The target was a DUF1987 domain-containing protein from Bacteroidota.

Target sequence: MEELYIPGSDKTFTFNLKPGYIHIQGCSYPSNASVYFKPAHEWVKKYAEHPETVTILDCDFLCCDSSSARELTDLLHTLMKGINMAGKELKVRWRTDDDEDLLALAETIEERLNLRFEYYK

Starting minibinder sequence: NKEVEKLQEILNKLKTALIDAEVLYIKDKKKGKPEYEETMEILETIISILNILISIVEAAKAKAEANQ

Structure prediction before any mutation:
Amino acid sequence: MEELYIPGSDKTFTFNLKPGYIHIQGCSYPSNASVYFKPAHEWVKKYAEHPETVTILDCDFLCCDSSSARELTDLLHTLMKGINMAGKELKVRWRTDDDEDLLALAETIEERLNLRFEYYK
Amino acid sequence: NKEVEKLQEILNKLKTALIDAEVLYIKDKKKGKPEYEETMEILETIISILNILISIVEAAKAKAEANQ
């Protein structure tokens, strides 16, 4: 599966989508999150059909609004379902930087999806 | 196709509201103070209702997609 690089802006995440290693970074608060996340959703849906033995999702965020959080949760759910059905492993890394809002978001997603993230600074 | 798009827009709004309620619930829970107990019960109810609404809209969207 080919790699996909989606450059971000000061208002949208940068996505570096590689088989086995997915890195999402920056700030996201666009007026239409669905539009900006669409190529990432399409890539992840295809990747999740035949995932690598281990997949790392690295959430390297500075900020994330509610609509972007919705899109992220959906993207992670798609990834998790495909990896679990293939009997493979997903590791989610999440940069906290002691940000109360980002930590609360991460914990929300953990509870929703019954996952445990690896937190880093 | 417009029906599916309209249902998806509604679904997006519900899911965004659900995240906002869940984040606020977790933040209040971590503070652990008695004065937040009523607010947390209200948030639990809101979260439960939003999950039901999301399920209904997802079913409606799936039916609309099957009819395309």
């Amino acid at each position: 599966m080919e790699e996909l690089y989606i450059p971000g802006s000061d208002k949208t995440f940068t996505f570096n989508l590689k088989p086995g290693y997915i890195h999402i970074q920056g700030c996201s608060y666009p007026s239409n999150a669905s539009v900006y996340f669409k190529p990432a959703h399409e890539w992840v849906k295809k990747y999740a059909e035949h995932p690598e033995t281990v997949t790392i999702l690295d959430c390297d965020f500075l900020c994330c609004d509610s609509s972007s959080a919705r899109e992220l949760t959906d993207l992670l759910h798609t990834l998790m379902k495909g990896i679990n059905m293939a009997g493979k492993e997903l590791k989610v890394r999440w940069r906290t930087d002691d940000d109360e809002d980002l930590l609360a978001l991460a914990e929300t997603i953990e509870e929703r999806l019954n996952l445990r993230f690896e937190y880093y600074k | 196709n417009k029906e599916v798009e309209k249902l998806q827009e509604i679904l997006n709004k519900l899911k965004t509201a659900l995240i906002d309620a869940e984040v606020l619930y977790i933040k209040d829970k971590k503070k652990g103070k008695p004065e937040y107990e009523e607010t947390m019960e209200i948030l639990e109810t809101i979260i439960s209702i939003l999950n039901i609404l999301i399920s209904i809209v997802e079913a409606a969207k799936a039916k609309a997609e099957a009819n395309q």

However reasonable they may seem, all structures and binding effects here were computed, not measured.

Round 1 made E9Q+T16D in the binder's first helix, and the variant ranked far worse than the starting design. T16 had rested against target S66 and hydrogen-bonded to target R70, while E9 had no lasting contact. The variant could not be placed reliably on the target, so neither substitution could be singled out as the cause.

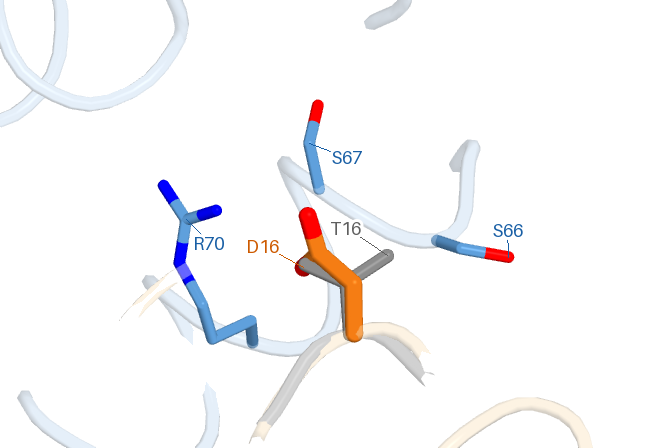
T16D laid onto the earlier design's pose, with the old side chain in gray, the new one in orange and target S66, S67 and R70 in blue. Each close-up shows one of several predicted models, with close polar atoms joined by dashes; some don't hold up in repeat predictions, and the text doesn't count them.

In round 2, K15T+I19W was predicted to diminish binding sharply. Binder K15 had lain against target R70 and formed a salt bridge with target D74, and binder I19 had packed against target A69 and R70. No dependable binding mode emerged. Tryptophan may have been too bulky for the space isoleucine filled, although its effect could not be separated from that of K15T.

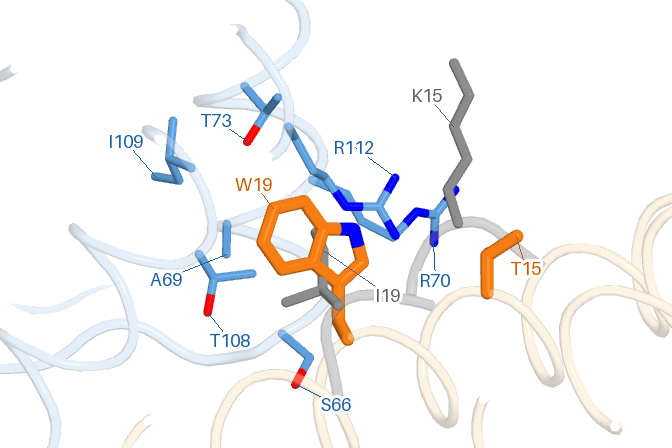
I19W and K15T with target S66, A69, R70, T73, T108, I109 and R112.

The K15E+T16R variant of round 3 underperformed by a wide margin in silico. Both replaced residues had touched target R70, and the new ones had no trustworthy position on the target. An arginine at binder position 16 would put positive charge beside that target arginine, making repulsion a plausible cause, but the charge at position 15 was reversed at the same time.

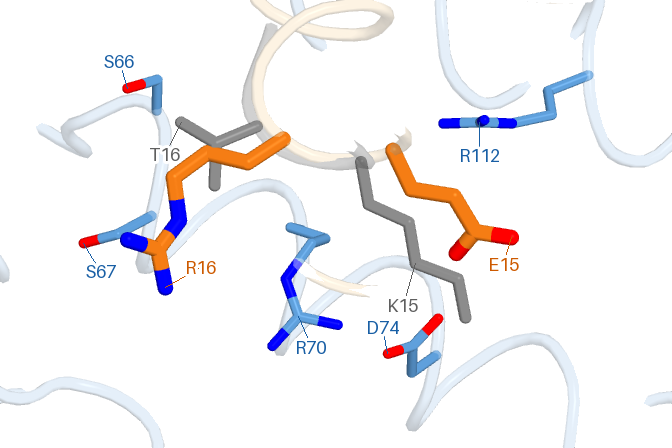
T16R and K15E with target S66, S67, R70, D74 and R112.

Round 4 tried I19P+K30I, which ranked far below the starting design. The substitutions removed the isoleucine that sat against target A69 and R70 and the lysine that paired with target E107, and no convincing complex was predicted. Proline lacks the backbone amide hydrogen that a helix uses for bonding, so it may also have distorted the binder's contact helix.

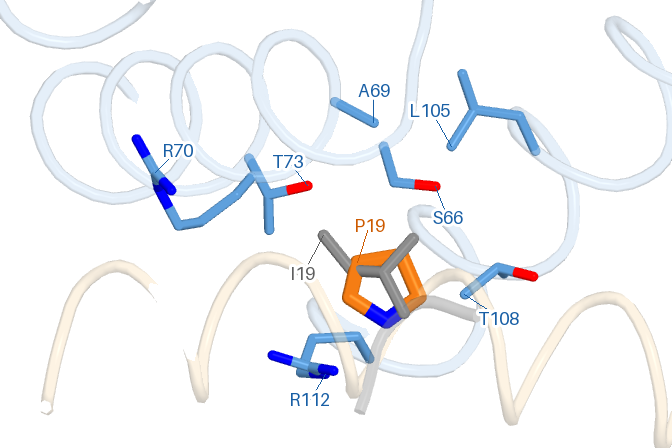
I19P laid onto the earlier design's pose, with target S66, A69, R70, T73, L105, T108 and R112.

With E9S+T16D in round 5, predicted binding fell steeply. As in round 1, the threonine that met target S66 and R70 became aspartate, and the binder's placement was uncertain. Both rounds also removed binder E9, so they could not show whether the trouble lay with the aspartate, the loss of that glutamate or the combination.

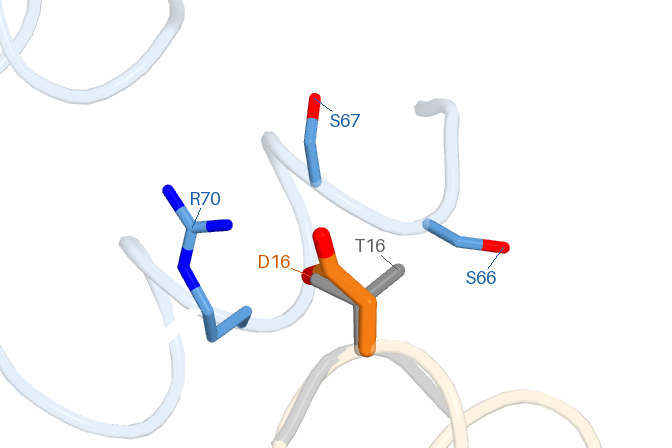
T16D superimposed on the earlier design's pose, beside target S66, S67 and R70.

Round 6 introduced K15R+K27R and ranked much worse, leaving the starting sequence as the best design so far. Binder R15 still lay against target R70 but lacked the lysine's salt bridge to target D74. Binder R27 kept the salt bridge to target D101 and the contact with A104, but no longer touched E100. Since both substitutions preserved charge, side-chain shape probably mattered at one or both sites.

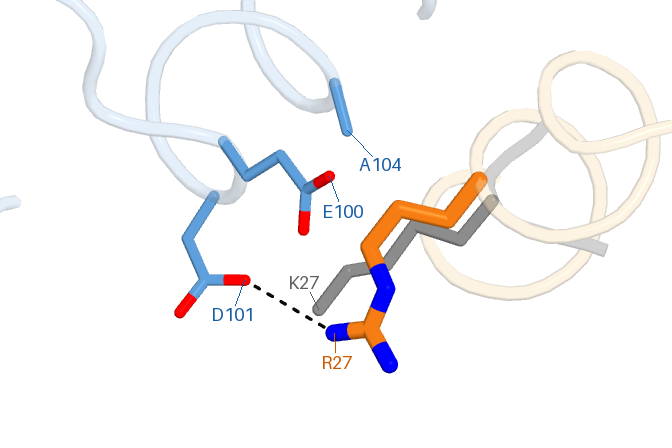
K27R with target E100, D101 and A104.

In round 7, E22K+K30L heavily underperformed the starting design in silico. Binder E22 had touched target T108 and formed a salt bridge with target R112, while binder K30 had paired with target E107. The variant found no reliable pose. Lysine at position 22 would face a like charge, and leucine at position 30 cannot form an ion pair, so poorer charge matching was a reasonable explanation.

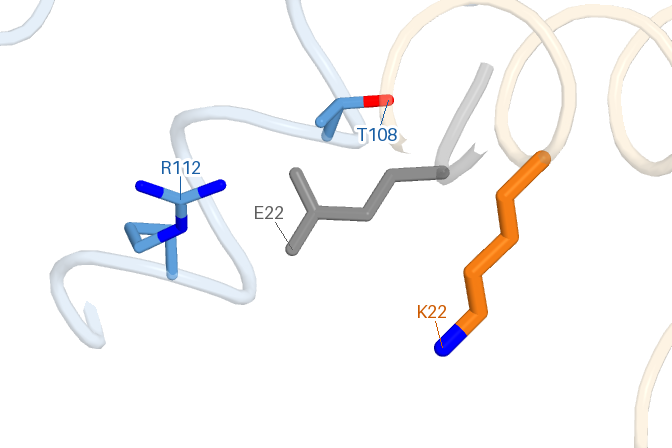
E22K laid onto the earlier design's pose, near target T108 and R112.

Round 8 combined T16D+E22D, which ranked better and became the best design so far. Binder D16 formed a salt bridge with target R70, replacing threonine's hydrogen bond to that residue and its contact with target S66. Binder D22, one methylene shorter than glutamate, held neither target T108 nor R112 steadily.

The new salt bridge was the most visible gain, but it could not take sole credit, because T16D had also been in two variants that ranked far worse. Those had lost E9 and kept E22, and the contacts did not reveal which difference mattered. Both substitutions were carried forward.

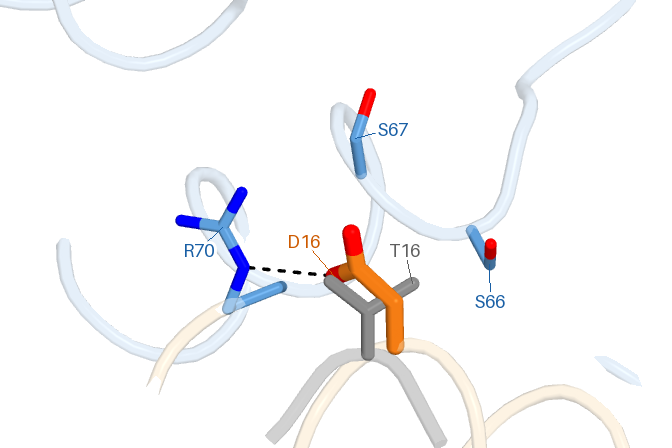
T16D with target S66, S67 and R70.

V23A+I26A, in round 9, ranked worse than the round 8 design. Neither binder position had a persistent target contact in that design, and neither alanine made one. The binder shifted, bringing its K15 against target D74, its I19 against target L113 and its K61 into a hydrogen bond with target S34. These added contacts did not explain the decline, though the larger hydrophobic side chains may have helped to seat the helix.

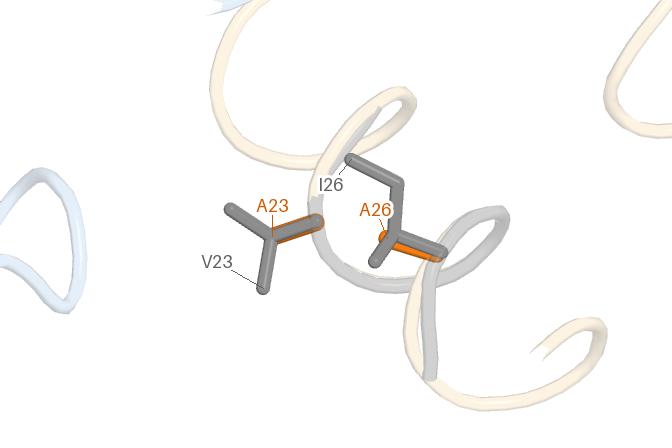
I26A and V23A with the old binder laid onto the new pose, and no target residue near enough to draw.

Round 10 tested D16F+L18M, and a large loss of binding was predicted. Binder D16 had supplied the salt bridge to target R70, whereas L18 had no regular partner in the best design so far. The variant's pose was unresolved. Replacing a small acid with a bulky, neutral ring would remove that ion pair, a likely cost, although the methionine could have contributed.

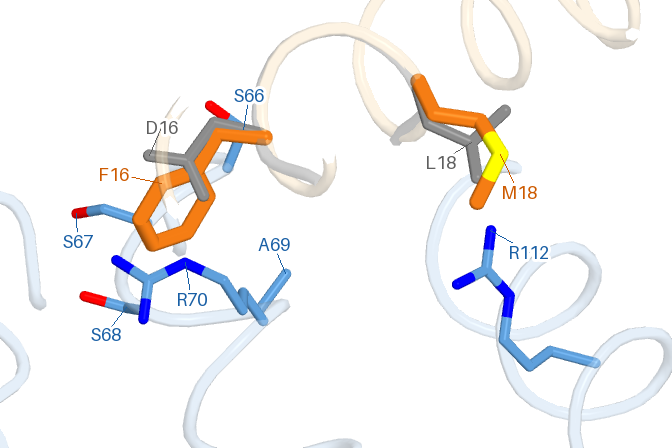
D16F and L18M laid onto the earlier design's pose, with target S66, S67, S68, A69, R70 and R112.

For round 11 the substitutions were N12Q+K15F, and the result ranked far worse. Binder N12 had only grazed target R70, and binder K15 had made light contact with target R70 and D74. No credible complex was obtained. Such faint contacts did little to account for so large a drop, though phenylalanine may have been a poor match for this charged patch.

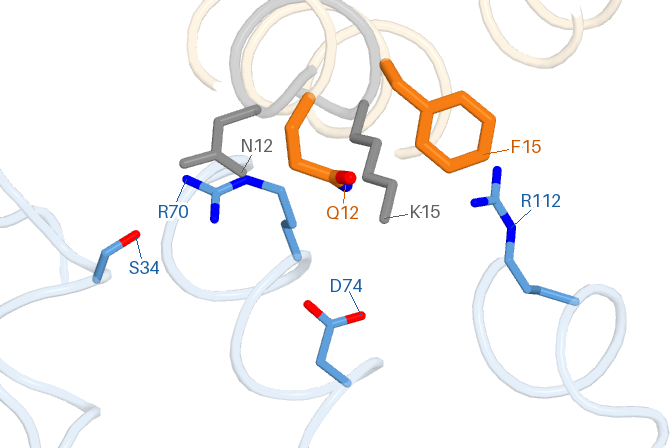
N12Q and K15F superimposed on the earlier design's pose, with target S34, R70, D74 and R112.

In round 12, K15V+L18W greatly underperformed the best design so far in silico. The binder moved to a different pose, in which V15 pressed against target R70 and R112, where lysine had only brushed R70 and D74. Binder W18 reached target T108 and R112, whereas leucine had held no steady contact. More packing thus did not mean a better ranking, perhaps because neither new side chain offered a countercharge to the arginines.

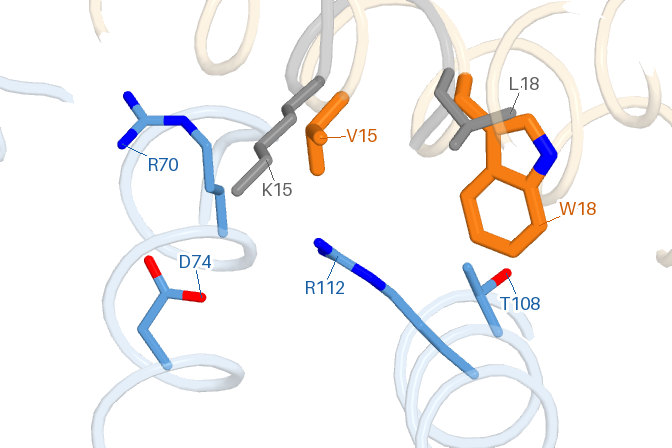
L18W and K15V with target R70, D74, T108 and R112.

Round 13 brought D16Q+I26P, which was predicted to diminish binding severely. Glutamine removed the charge that binder D16 had used to pair with target R70. Binder I26 had no stable contact to lose, but a proline there could have disrupted the first helix. With no well-defined pose for the variant, either explanation remained possible.

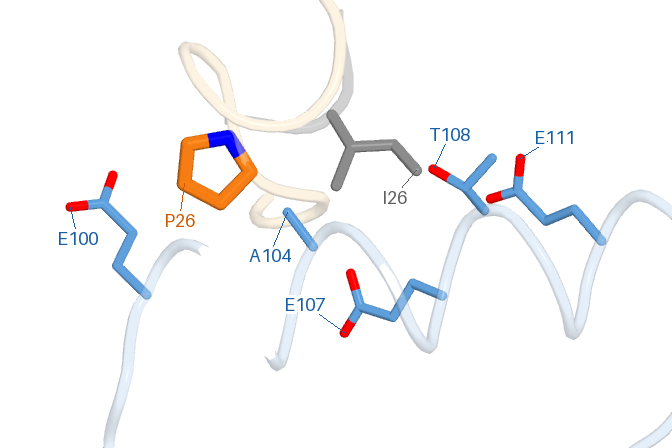
I26P laid onto the earlier design's pose, with target E100, A104, E107, T108 and E111.

N12Y+D22E ranked far worse in round 14. Binder N12 had touched target R70 only lightly, D22 had no consistent partner, and the variant could not be positioned with confidence. Restoring glutamate recreated the pairing of D16 with E22 seen in rounds 1 and 5. That pattern hinted that D16 was better tolerated alongside D22, but each of these variants carried another substitution, here a bulky tyrosine.

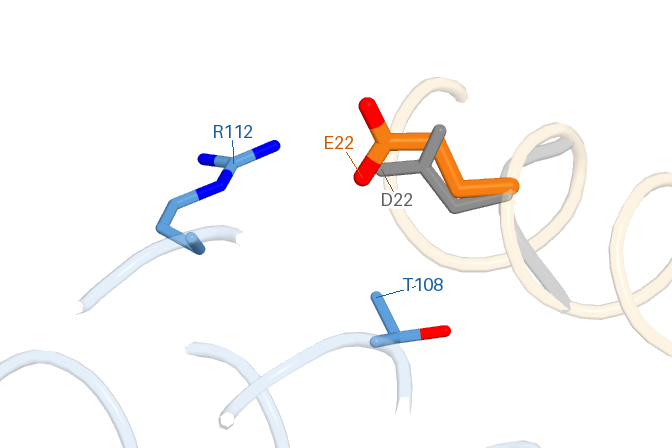
D22E superimposed on the earlier design's pose, near target T108 and R112.

Round 15 made N12L+I19V, which underperformed badly in silico. Both original binder residues had skimmed target R70, and no reliable arrangement was found for their replacements. Leucine removed a polar amide near the arginine, and valine shortened the hydrophobic side chain at position 19. Either might have loosened the fit, but the contacts did not explain the size of the loss.

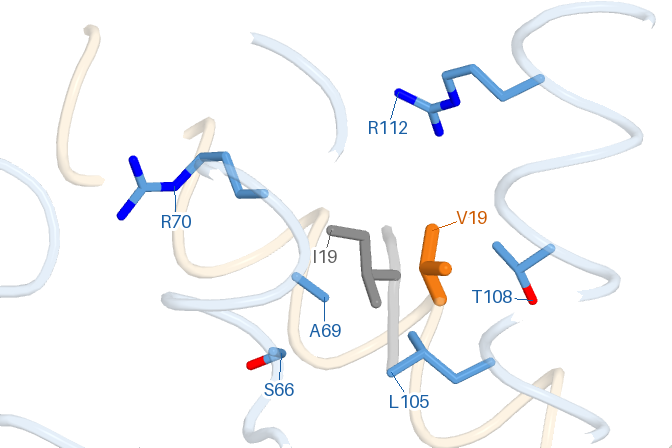
I19V laid onto the earlier design's pose, with target S66, A69, R70, L105, T108 and R112.

In round 16, K15Y+L18V ranked worse, and the round 8 sequence remained the best design so far. Binder Y15 made the same glancing contacts with target R70 and D74 as lysine had. Binder V18 just reached target H77, where leucine had lacked a steady partner. Neither added a firm interaction, and these small differences left the decline unexplained.

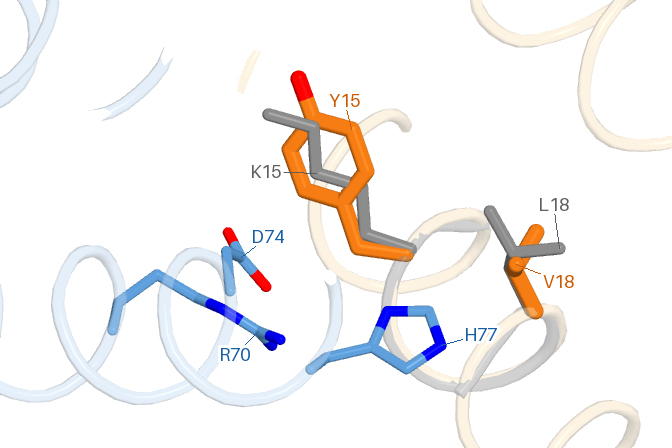
K15Y and L18V with the old binder laid onto the new pose, showing target R70, D74 and H77.

Round 17 applied K15E+N51Q, which outperformed the round 8 design in silico, and both substitutions were kept. In place of lysine's marginal contacts with target R70 and D74, binder E15 lay against R70 and formed a salt bridge with target R112. Position 51, in the binder's second helix, had no lasting target contact before or after.

The glutamate was the likelier contributor, since it engaged the arginine that had lost its salt bridge in round 8, but it was not tested alone. K15E had also appeared in round 3, next to R16 and with E22 still present, which suggested that its value depended on the surrounding charges.

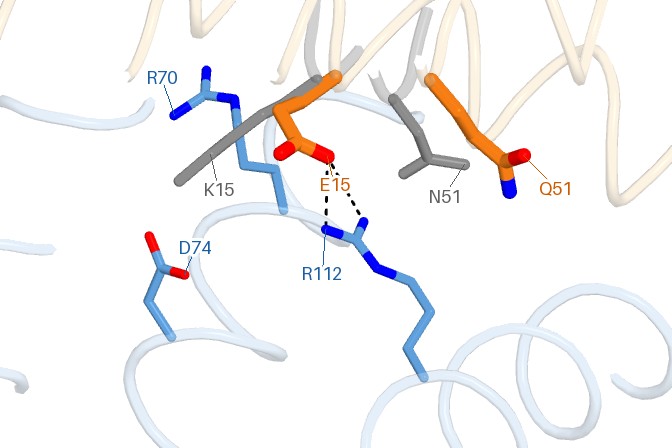
K15E and N51Q with target R70, D74 and R112.

The best design overall came from round 17 and carried K15E+T16D+E22D+N51Q. It ranked far better than the starting design, and its interface was predicted with confidence.

Final sequence: NKEVEKLQEILNKLEDALIDADVLYIKDKKKGKPEYEETMEILETIISILQILISIVEAAKAKAEANQ

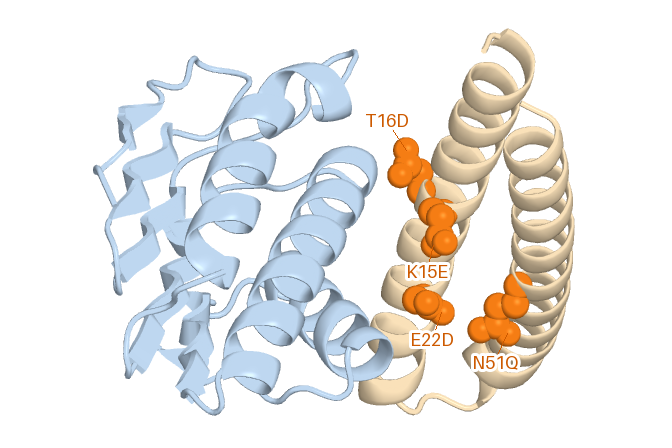
The whole final complex, with the target in pale blue, the binder in pale orange and side chains that differ from the start as orange spheres.

Against this target, the predictions favored a single contact helix with acidic, hydrophobic and basic stretches. In the acidic stretch, binder E15 paired with target R112 and binder D16 with target R70, with D16 also resting against target S66 and S67. Binder N12 lay against R70, and D20 hydrogen-bonded to S66. The short acid D22, touching target T108, accompanied both improvements.

Branched hydrophobic side chains carried the middle of the final interface: binder I19 on target S66, A69 and R70, binder V23 on target A104 and L105, and binder I26 on target A104, E107 and T108. Beyond them, binder K27 and K30 formed salt bridges with target D101 and E107, respectively.

The predictions disfavored variants with proline in this helix, a basic or aromatic residue at binder position 16, a hydrophobic or aromatic one at 15, lysine at 22, a larger or smaller residue at 19, alanines at 23 and 26, or an uncharged residue at 30. Because substitutions always came in pairs, these preferences were better supported as combinations than as rules for single positions.